Shaping a minibinder against a Rhodanobacteraceae transmembrane protein

A tryptophan sits in a loop of the target, a transmembrane protein from Rhodanobacteraceae, at a site that also includes a helix bearing both nonpolar and charged side chains. The starting design, a 64-residue minibinder, meets this surface with two helices and a loop. All structures and binding outcomes here are computed predictions, and none has been tested by experiment.

Target sequence: MLVLGSGYIAAFVFFRTHSEDFVARQIDARALDYACANRLSPPAELRFASGSADLALLGTGWNQADTDGLWSRDADASLMLCAPAGRDLLLDLRLHSFVARRHPAVDVTLLANGTMLGQWRTRVGQNRIDEQVRIPATLIGDGRIKLTFRVDTPASPRVMRTGPDMRRLGIFVSQLKILPAPER

Starting binder sequence: MKRIEFTEEEIEVARLIRDHFPAYGPIRIYEEDGKYYADVPAALKDFIENLVRETFREFLKEAA

Here is the predicted structure of the unmutated complex.
């Protein structure tokens, strides 16, 4: 009885202490499996409003989607893509960050498979990112792409006293365009 | 959305998802007559059940 009970307690403690990281890894793995079962054929456009099929591509780090798009929640928010190998891609980014008087500047970094594609300092009055970035074919590899939107300080409009939203907000994305890169 | 009866371990996963992974939609958790329930999307039911099973499998592999 005591030996069996101790084994169960040890299993339960292991479960409790490792579950968040394990769940996060399983969420990312599931999103990548979905992405590769629905491999992109650029040019393509992804949409992230509530009800969009492309929400299945989301890994961890996001809030629940709004009617018109999606706010990141954590410092890192991941999106899984699977694209054809062998050629560069272009991403058309149209993002904006959450900034406010009490939260006046936010740094945004975009990574693909751990490599920085771009970095922007956003601020009150200049919080939009309308940029095109290139993903080299060598970074794409066999087609599996984990995009990471990194925000240094996601913040709540409620906590910053600029609105009633209690969620932590980093960057907002409603759509993402993926294009074949021109040869040069 | 469906109301699903979960084990104690499965409800712990549902609570983690509710609190830390809100992109998976709203999850409402109930206790009724000593049993645990959650309102979850149908696809999430299988995910939670499989995740608990795999977590115990990993624990047993580490113990060996």
């Amino acid at each position: 009885m005591l030996v069996l009970g101790s084994g169960y307690i040890a299993a339960f403690v292991f479960f409790r202490t490792h579950s968040e990281d394990f769940v996060a890894r399983q969420i990312d793995a599931r999103a990548l499996d979905y992405a590769c079962a629905n491999r992109l054929s650029p040019p393509a456009e992804l949409r992230f409003a509530s009800g969009s099929a492309d929400l299945a591509l989301l890994g961890t780090g996001w809030n629940q989607a709004d009617t018109d798009g999606l706010w990141s929640r954590d410092a890192d928010a991941s999106l899984m893509l699977c694209a054809p190998a062998g050629r560069d891609l272009l991403l058309d980014l149209r993002l904006h960050s959450f900034v406010a008087r009490r939260h006046p500047a936010v740094d945004v970094t975009l990574l693909a498979n751990g490599t920085m594609l771009g970095q922007w300092r956003t601020r009150v009055g200049q919080n939009r990112i309308d940029e095109q970035v290139r993903i080299p074919a060598t970074l794409i590899g066999d087609g599996r792409i984990k995009l990471t939107f990194r925000v240094d300080t996601p913040a709540s409009p409620r906590v910053m006293r600029t609105g009633p939203d209690m969620r932590r907000l980093g960057i907002f994305v409603s759509q993402l365009k993926i294009l074949p890169a021109p040869e040069r | 959305m469906k109301r699903i009866e979960f084990t104690e371990e499965e409800i712990e996963v549902a609570r983690l998802i509710r609190d830390h992974f809100p992109a998976y939609g709203p999850i409402r958790i109930y206790e009724e007559d000593g049993k645990y329930y959650a309102d979850v999307p149908a696809a999430l039911k299988d995910f939670i059940e499989n995740l608990v099973r795999e977590t115990f499998r990993e624990f047993l592999k580490e113990a060996a």

Each round makes one replacement in the best design so far.

1. D19R reverses a charge in the binder's first helix, where D19 makes a backbone hydrogen bond with target R73. In the mutant, predicted binding is preserved, and the starting design stays. R19 only grazes R73, which suggests that the original hydrogen bond contributes little.

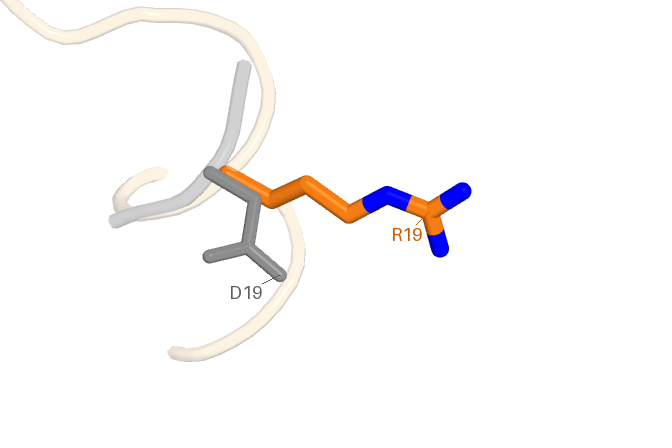
D19R, with the old side chain gray and the new one orange; target residues, blue in close-ups, are too distant to be drawn here. These views use one predicted model apiece and draw its polar contacts as dashes; the text counts only contacts that most of the models share.

2. A23E puts an acid in the binder's loop, where A23 rests against target W62. As a result, much of the predicted affinity is lost, and alanine stays. The variant cannot be placed reliably on the target, so its contacts are unknown. A charged group may be costly to bury beside the tryptophan.

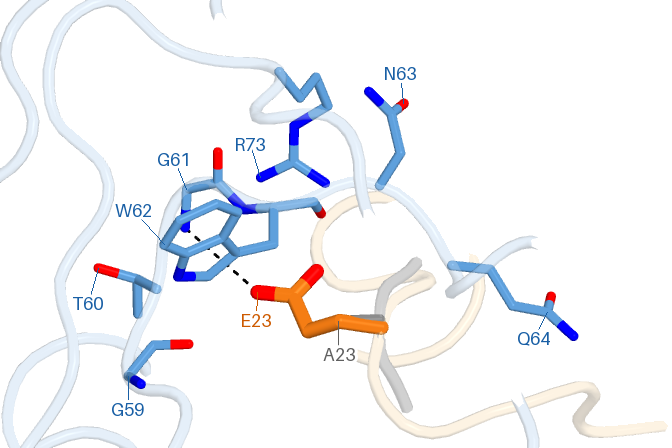
A23E beside target residues G59 to Q64 and R73.

3. F47L shrinks a residue of the binder's second helix that lies against target Q26, I27 and R30. Of the starting design and the variant, neither is the clearly better predicted binder, so F47 stays. Leucine loses I27 but still meets Q26 and R30, and a smaller nonpolar group apparently suffices in this arrangement.

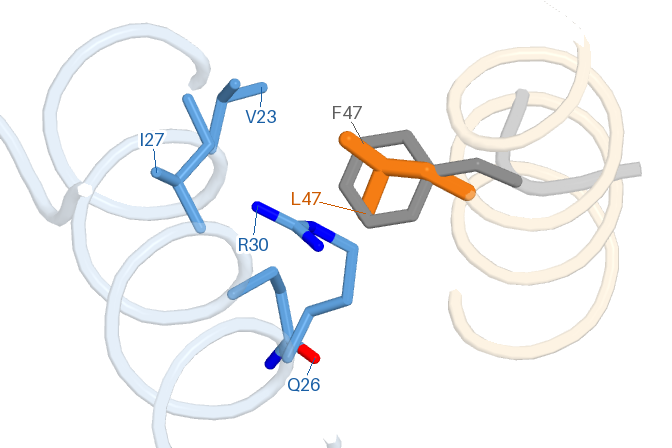
F47L with target V23, Q26, I27 and R30.

4. F21D exchanges a ring for an acid in the binder's loop, where F21 nestles among target E20, V23, A24, I27 and T60. For predicted binding, the replacement is harmful, and it is dropped. No dependable bound arrangement emerges. Aspartate probably suits this largely nonpolar patch poorly, and E20 may repel it.

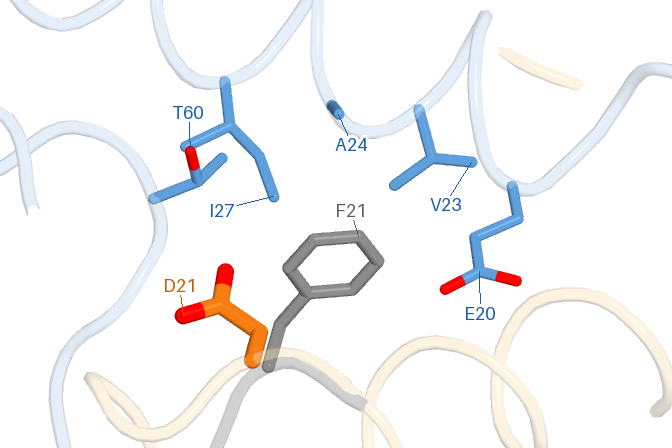
F21D, laid onto the earlier design's pose, with target E20, V23, A24, I27 and T60.

5. E58Q removes a charge from the binder's second helix, where E58 touches target F22. This replacement leaves predicted binding about as it is and is not kept. Glutamine makes no lasting contact with the target, so the original contact seems to matter little at this stage.

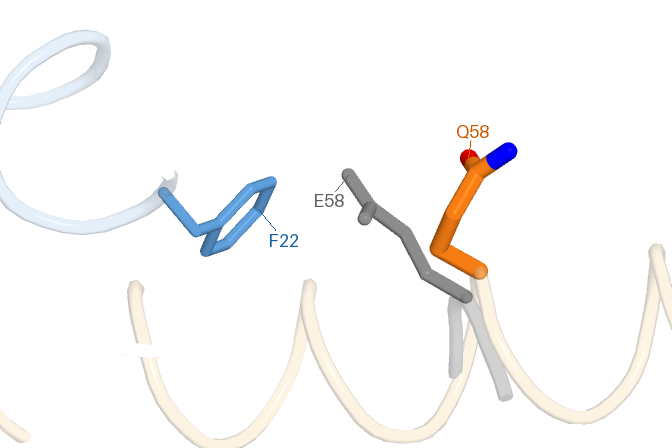
E58Q near target F22.

6. Y24W enlarges an aromatic residue of the binder's loop that leans on target I27. The mutant's modelled binding is essentially unchanged, and tyrosine stays. Tryptophan keeps I27 and also reaches target R30, a reminder that an added contact need not bring an advantage.

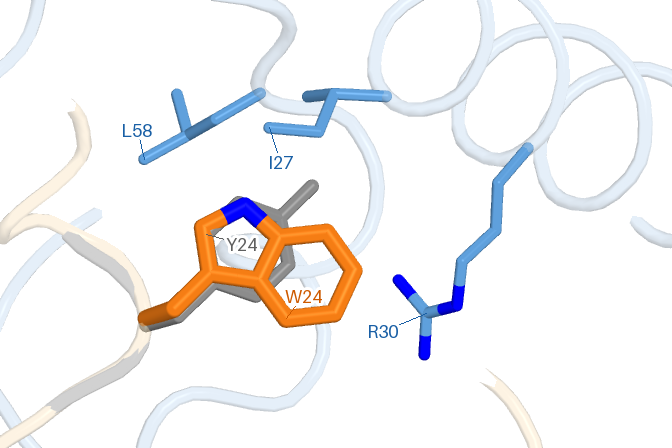
Y24W with target I27, R30 and L58.

7. L16A shortens a side chain in the binder's first helix that presses on target S19. As a result, a great deal of predicted affinity is gained, and the variant becomes the best design so far. A16 only brushes target S19 and V23, and the binder shifts. Its P22 moves from target R73 to N63 and Q64, and its A43 reaches target A53. Binder A23 and F47 ease away from target W62 and Q26, respectively. The leucine's bulk may have been keeping the binder from a better fit.

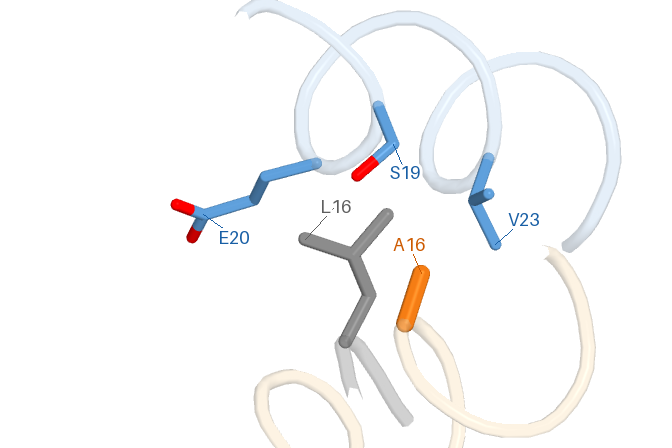
L16A with target S19, E20 and V23.

8. T55L places a larger, wholly nonpolar residue in the binder's second helix, where T55 now touches target F22, V23 and Q26. Of the two designs, the best so far is by a wide margin the better predicted binder, so T55 stays. Leucine retains only Q26. Binder A16 gains target F15, but binder V13 loses it, and binder H20 and M21's predecessor in the loop, F21, lose target E20. The extra bulk probably disturbs the fit against the target helix.

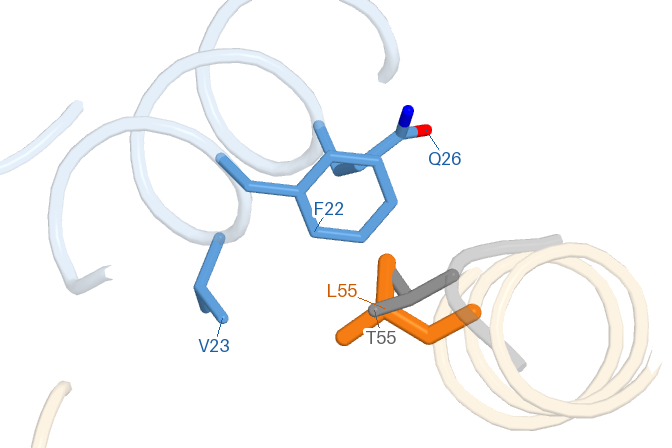
T55L with target F22, V23 and Q26.

9. E9N puts a shorter, neutral residue in the binder's first helix, where E9 no longer has a consistent target partner. For predicted binding, the change is inconsequential, and it is not kept. Asparagine touches target Y8, but this position appears peripheral.

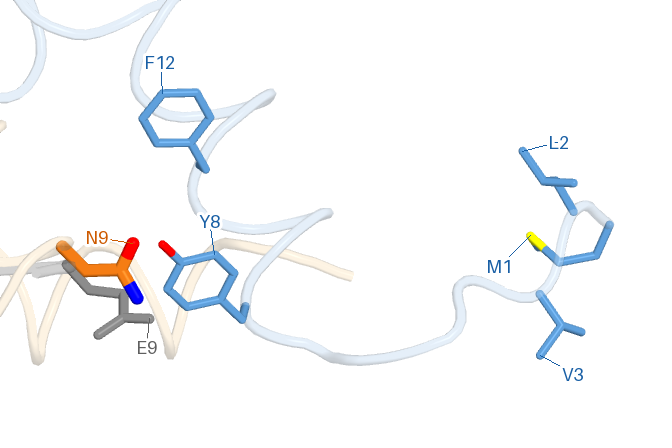
E9N with target M1, L2, V3, Y8 and F12.

10. V13I adds a carbon to a residue of the binder's first helix that contacts target F15. The replacement leaves computed binding much as it is, and valine stays. Isoleucine meets the same ring, so these similar side chains seem to do the same job.

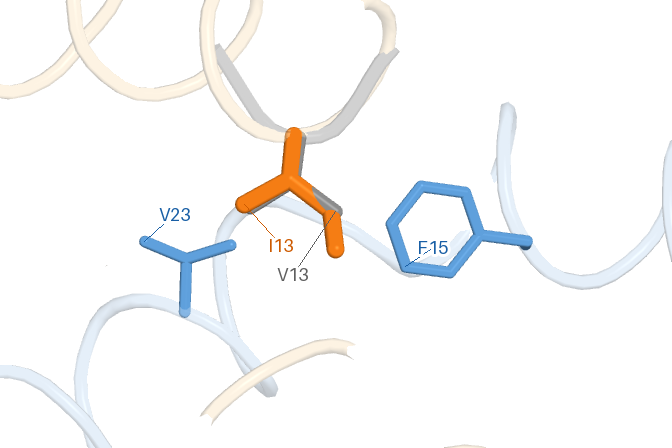
V13I with target F15 and V23.

11. T55Y sets an aromatic ring where binder T55 meets target F22, V23 and Q26. In the mutant, predicted binding is greatly diminished, and threonine stays. Tyrosine keeps those partners and adds target F14 and H18, but binder V13 and F59 lose target F15, and binder F47 loses target A31. As with leucine, a larger residue here seems to cost packing elsewhere.

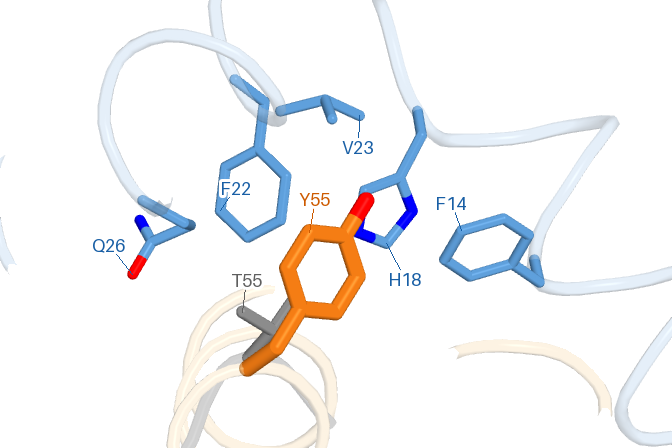
T55Y with target F14, H18, F22, V23 and Q26.

12. F21D is now made in the binder carrying L16A, whose F21 still sits among target E20, V23, A24, I27 and T60. As a result, predicted affinity falls steeply, and the replacement is discarded. The variant again has no trustworthy placement. The likely cause is that a short, charged side chain cannot stand in for nonpolar packing.

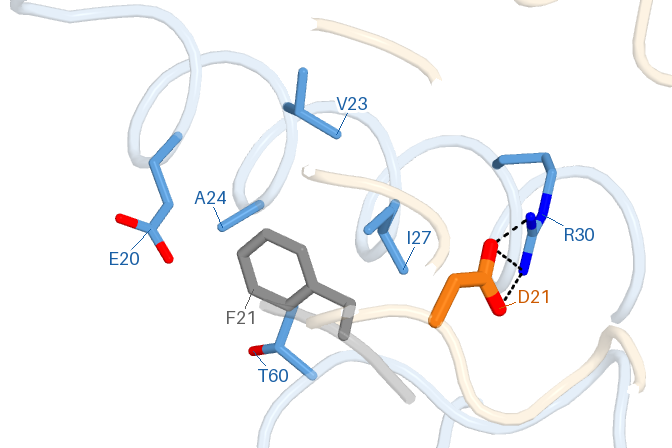
F21D with target E20, V23, A24, I27, R30 and T60.

13. F21Y adds a hydroxyl to the same binder ring, amid the same target residues. Of the two designs, the best so far is predicted to bind far better, and it stays. Tyrosine forms a hydrogen bond to the backbone of target E20 and touches V23, I27 and T60. The binder shifts, with its P22, A23 and Y24 engaging target R73, W62 and R30, respectively. Meanwhile its A43 and L44 leave target A53, and L44 also leaves target L55. Accommodating the hydroxyl may pull the second helix off that patch.

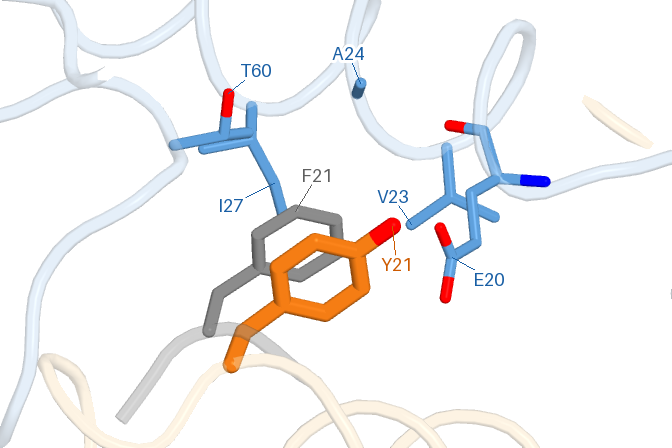
F21Y with target E20, V23, A24, I27 and T60.

14. F21M substitutes a flexible, nonpolar chain for the binder ring that touches target E20, V23, A24, I27 and T60. For predicted binding, this is beneficial, and it is carried forward with L16A. Methionine keeps I27 and T60 and reaches target L58 and G59 as the binder moves. Binder H20 takes up target V23 and I27 while giving up its backbone hydrogen bond with target R73. Binder V13 and Y24 lose target F15 and I27, respectively. Methionine plausibly fits between the target's helix and loop in a way that a rigid ring cannot.

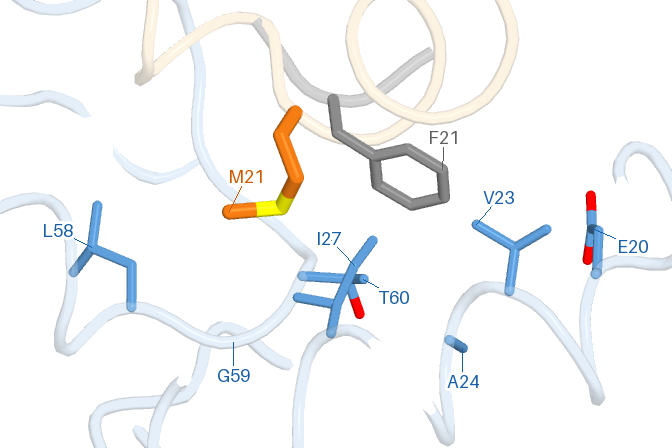
F21M with target E20, V23, A24, I27, L58, G59 and T60.

15. F47D puts an acid in the binder's second helix, where F47 now lies against target R30, A31, Y34 and A56. The replacement sharply weakens predicted binding and is dropped. Aspartate keeps only Y34 and A56, and binder E54 loses target R30. New contacts from binder P22 to target R73 and binder Y24 to target R30 do not compensate. Despite the nearby arginine, the position seems to need nonpolar surface, which leucine could still supply in round 3.

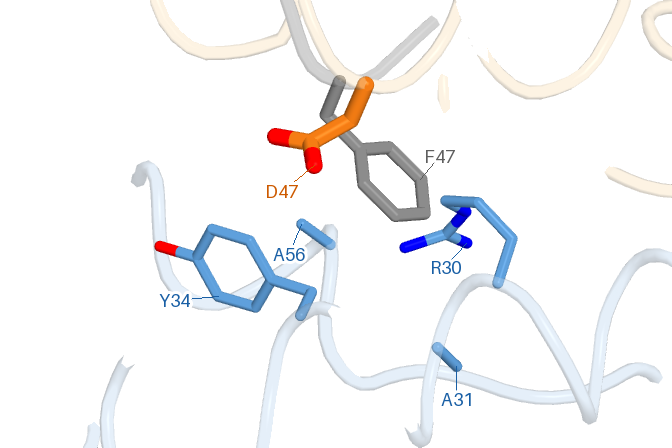
F47D with target R30, A31, Y34 and A56.

16. A23W greatly enlarges a binder loop residue that now only skims target L55, L58, W62, N63, Q64, A65 and L70. The mutant's predicted binding is diminished, so alanine stays. Tryptophan lies against target L58, G59, T60 and W62, and the binder shifts. Its M21 trades target L58 for V23 and A24, its H20 loses target V23 and I27, and its V13 regains target F15. The large ring appears to undo part of the arrangement reached with F21M.

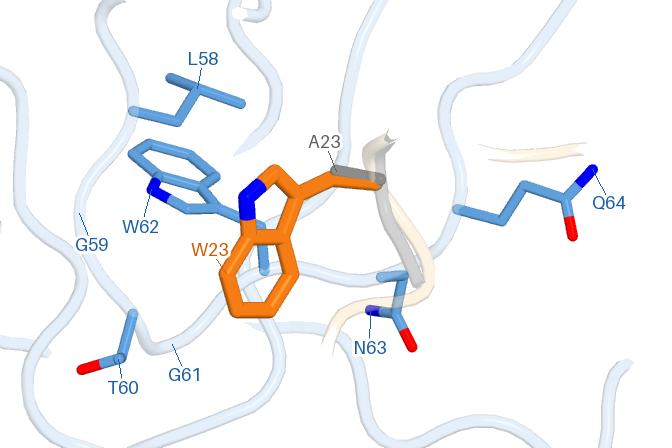
A23W beside target residues L58 to Q64.

17. A23V puts a small branched side chain at the same binder position, where alanine lightly touches the target around W62. As a result, predicted affinity is neither gained nor lost, and alanine remains. Valine rests on target L58, W62 and N63, while binder E12 picks up target F12. There seems to be room for modest nonpolar bulk, though no reward for it.

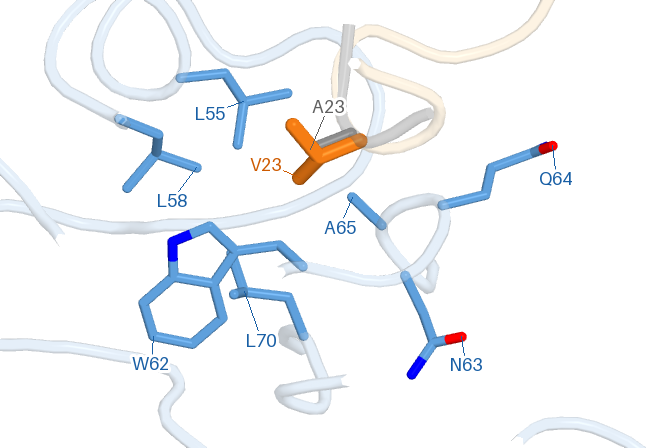
A23V with target L55, L58, W62, N63, Q64, A65 and L70.

18. F59T exchanges a ring for a small polar residue in the binder's second helix, where F59 touches target F22. Of the best design so far and the variant, neither is predicted to bind clearly better, so F59 stays. Threonine still reaches F22, suggesting that this contact does not require an aromatic partner.

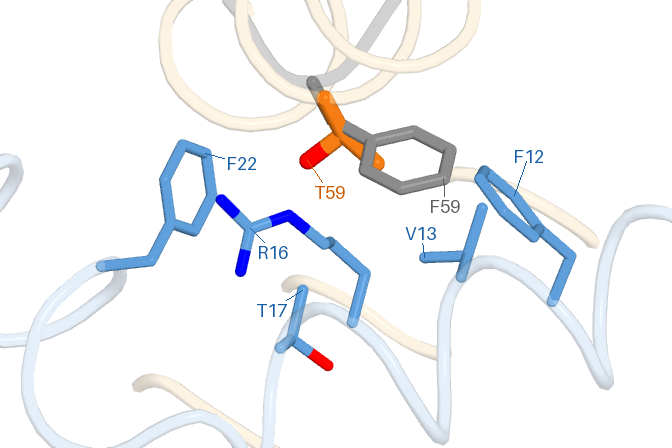
F59T with target F12, V13, R16, T17 and F22.

The best design overall carries L16A and F21M. It is predicted to bind far better than the starting design, and its interface is modelled with confidence.

Final binder sequence: MKRIEFTEEEIEVARAIRDHMPAYGPIRIYEEDGKYYADVPAALKDFIENLVRETFREFLKEAA

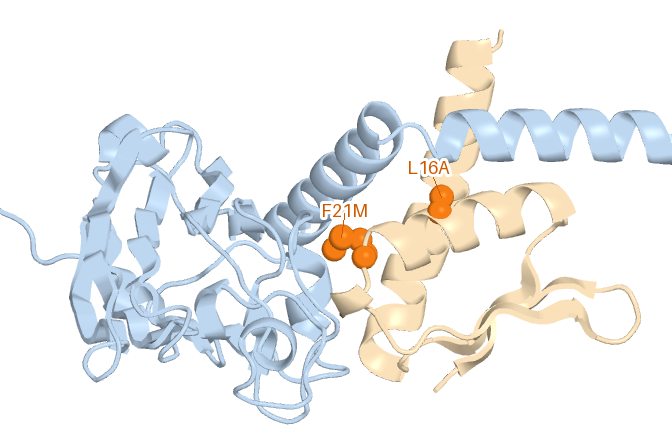
The final complex, with the target pale blue, the binder pale orange and the side chains that differ from the start as orange spheres.

The predictions favor a binder that covers the target helix from F22 to Y34 and the neighboring stretch from A53 to Q64. Binder H20 rests on target V23 and I27, binder M21 spans target I27 and L58 to T60, and binder P22 meets target Q64. In the binder's second helix, A43 and L44 cover the patch around target A53, while F47, L51 and E54 surround target R30. Binder T55, E58, F59 and E62 line the surface formed by target Q26 and F22, with E62 forming a salt bridge to target R25. Several of these positions are never varied, so their importance is inferred from contacts alone.

Among the binder side chains tried, the predictions favor small alanine at 16, flexible and nonpolar methionine at 21, alanine or valine at 23, a hydrophobic residue at 47 and compact threonine at 55. Positions 9, 13, 19, 24, 58 and 59 each tolerate the one replacement tested. The predictions disfavor acids at 21, 23 and 47, tyrosine at 21, tryptophan at 23, and leucine or tyrosine at 55, even where a larger side chain adds contacts of its own.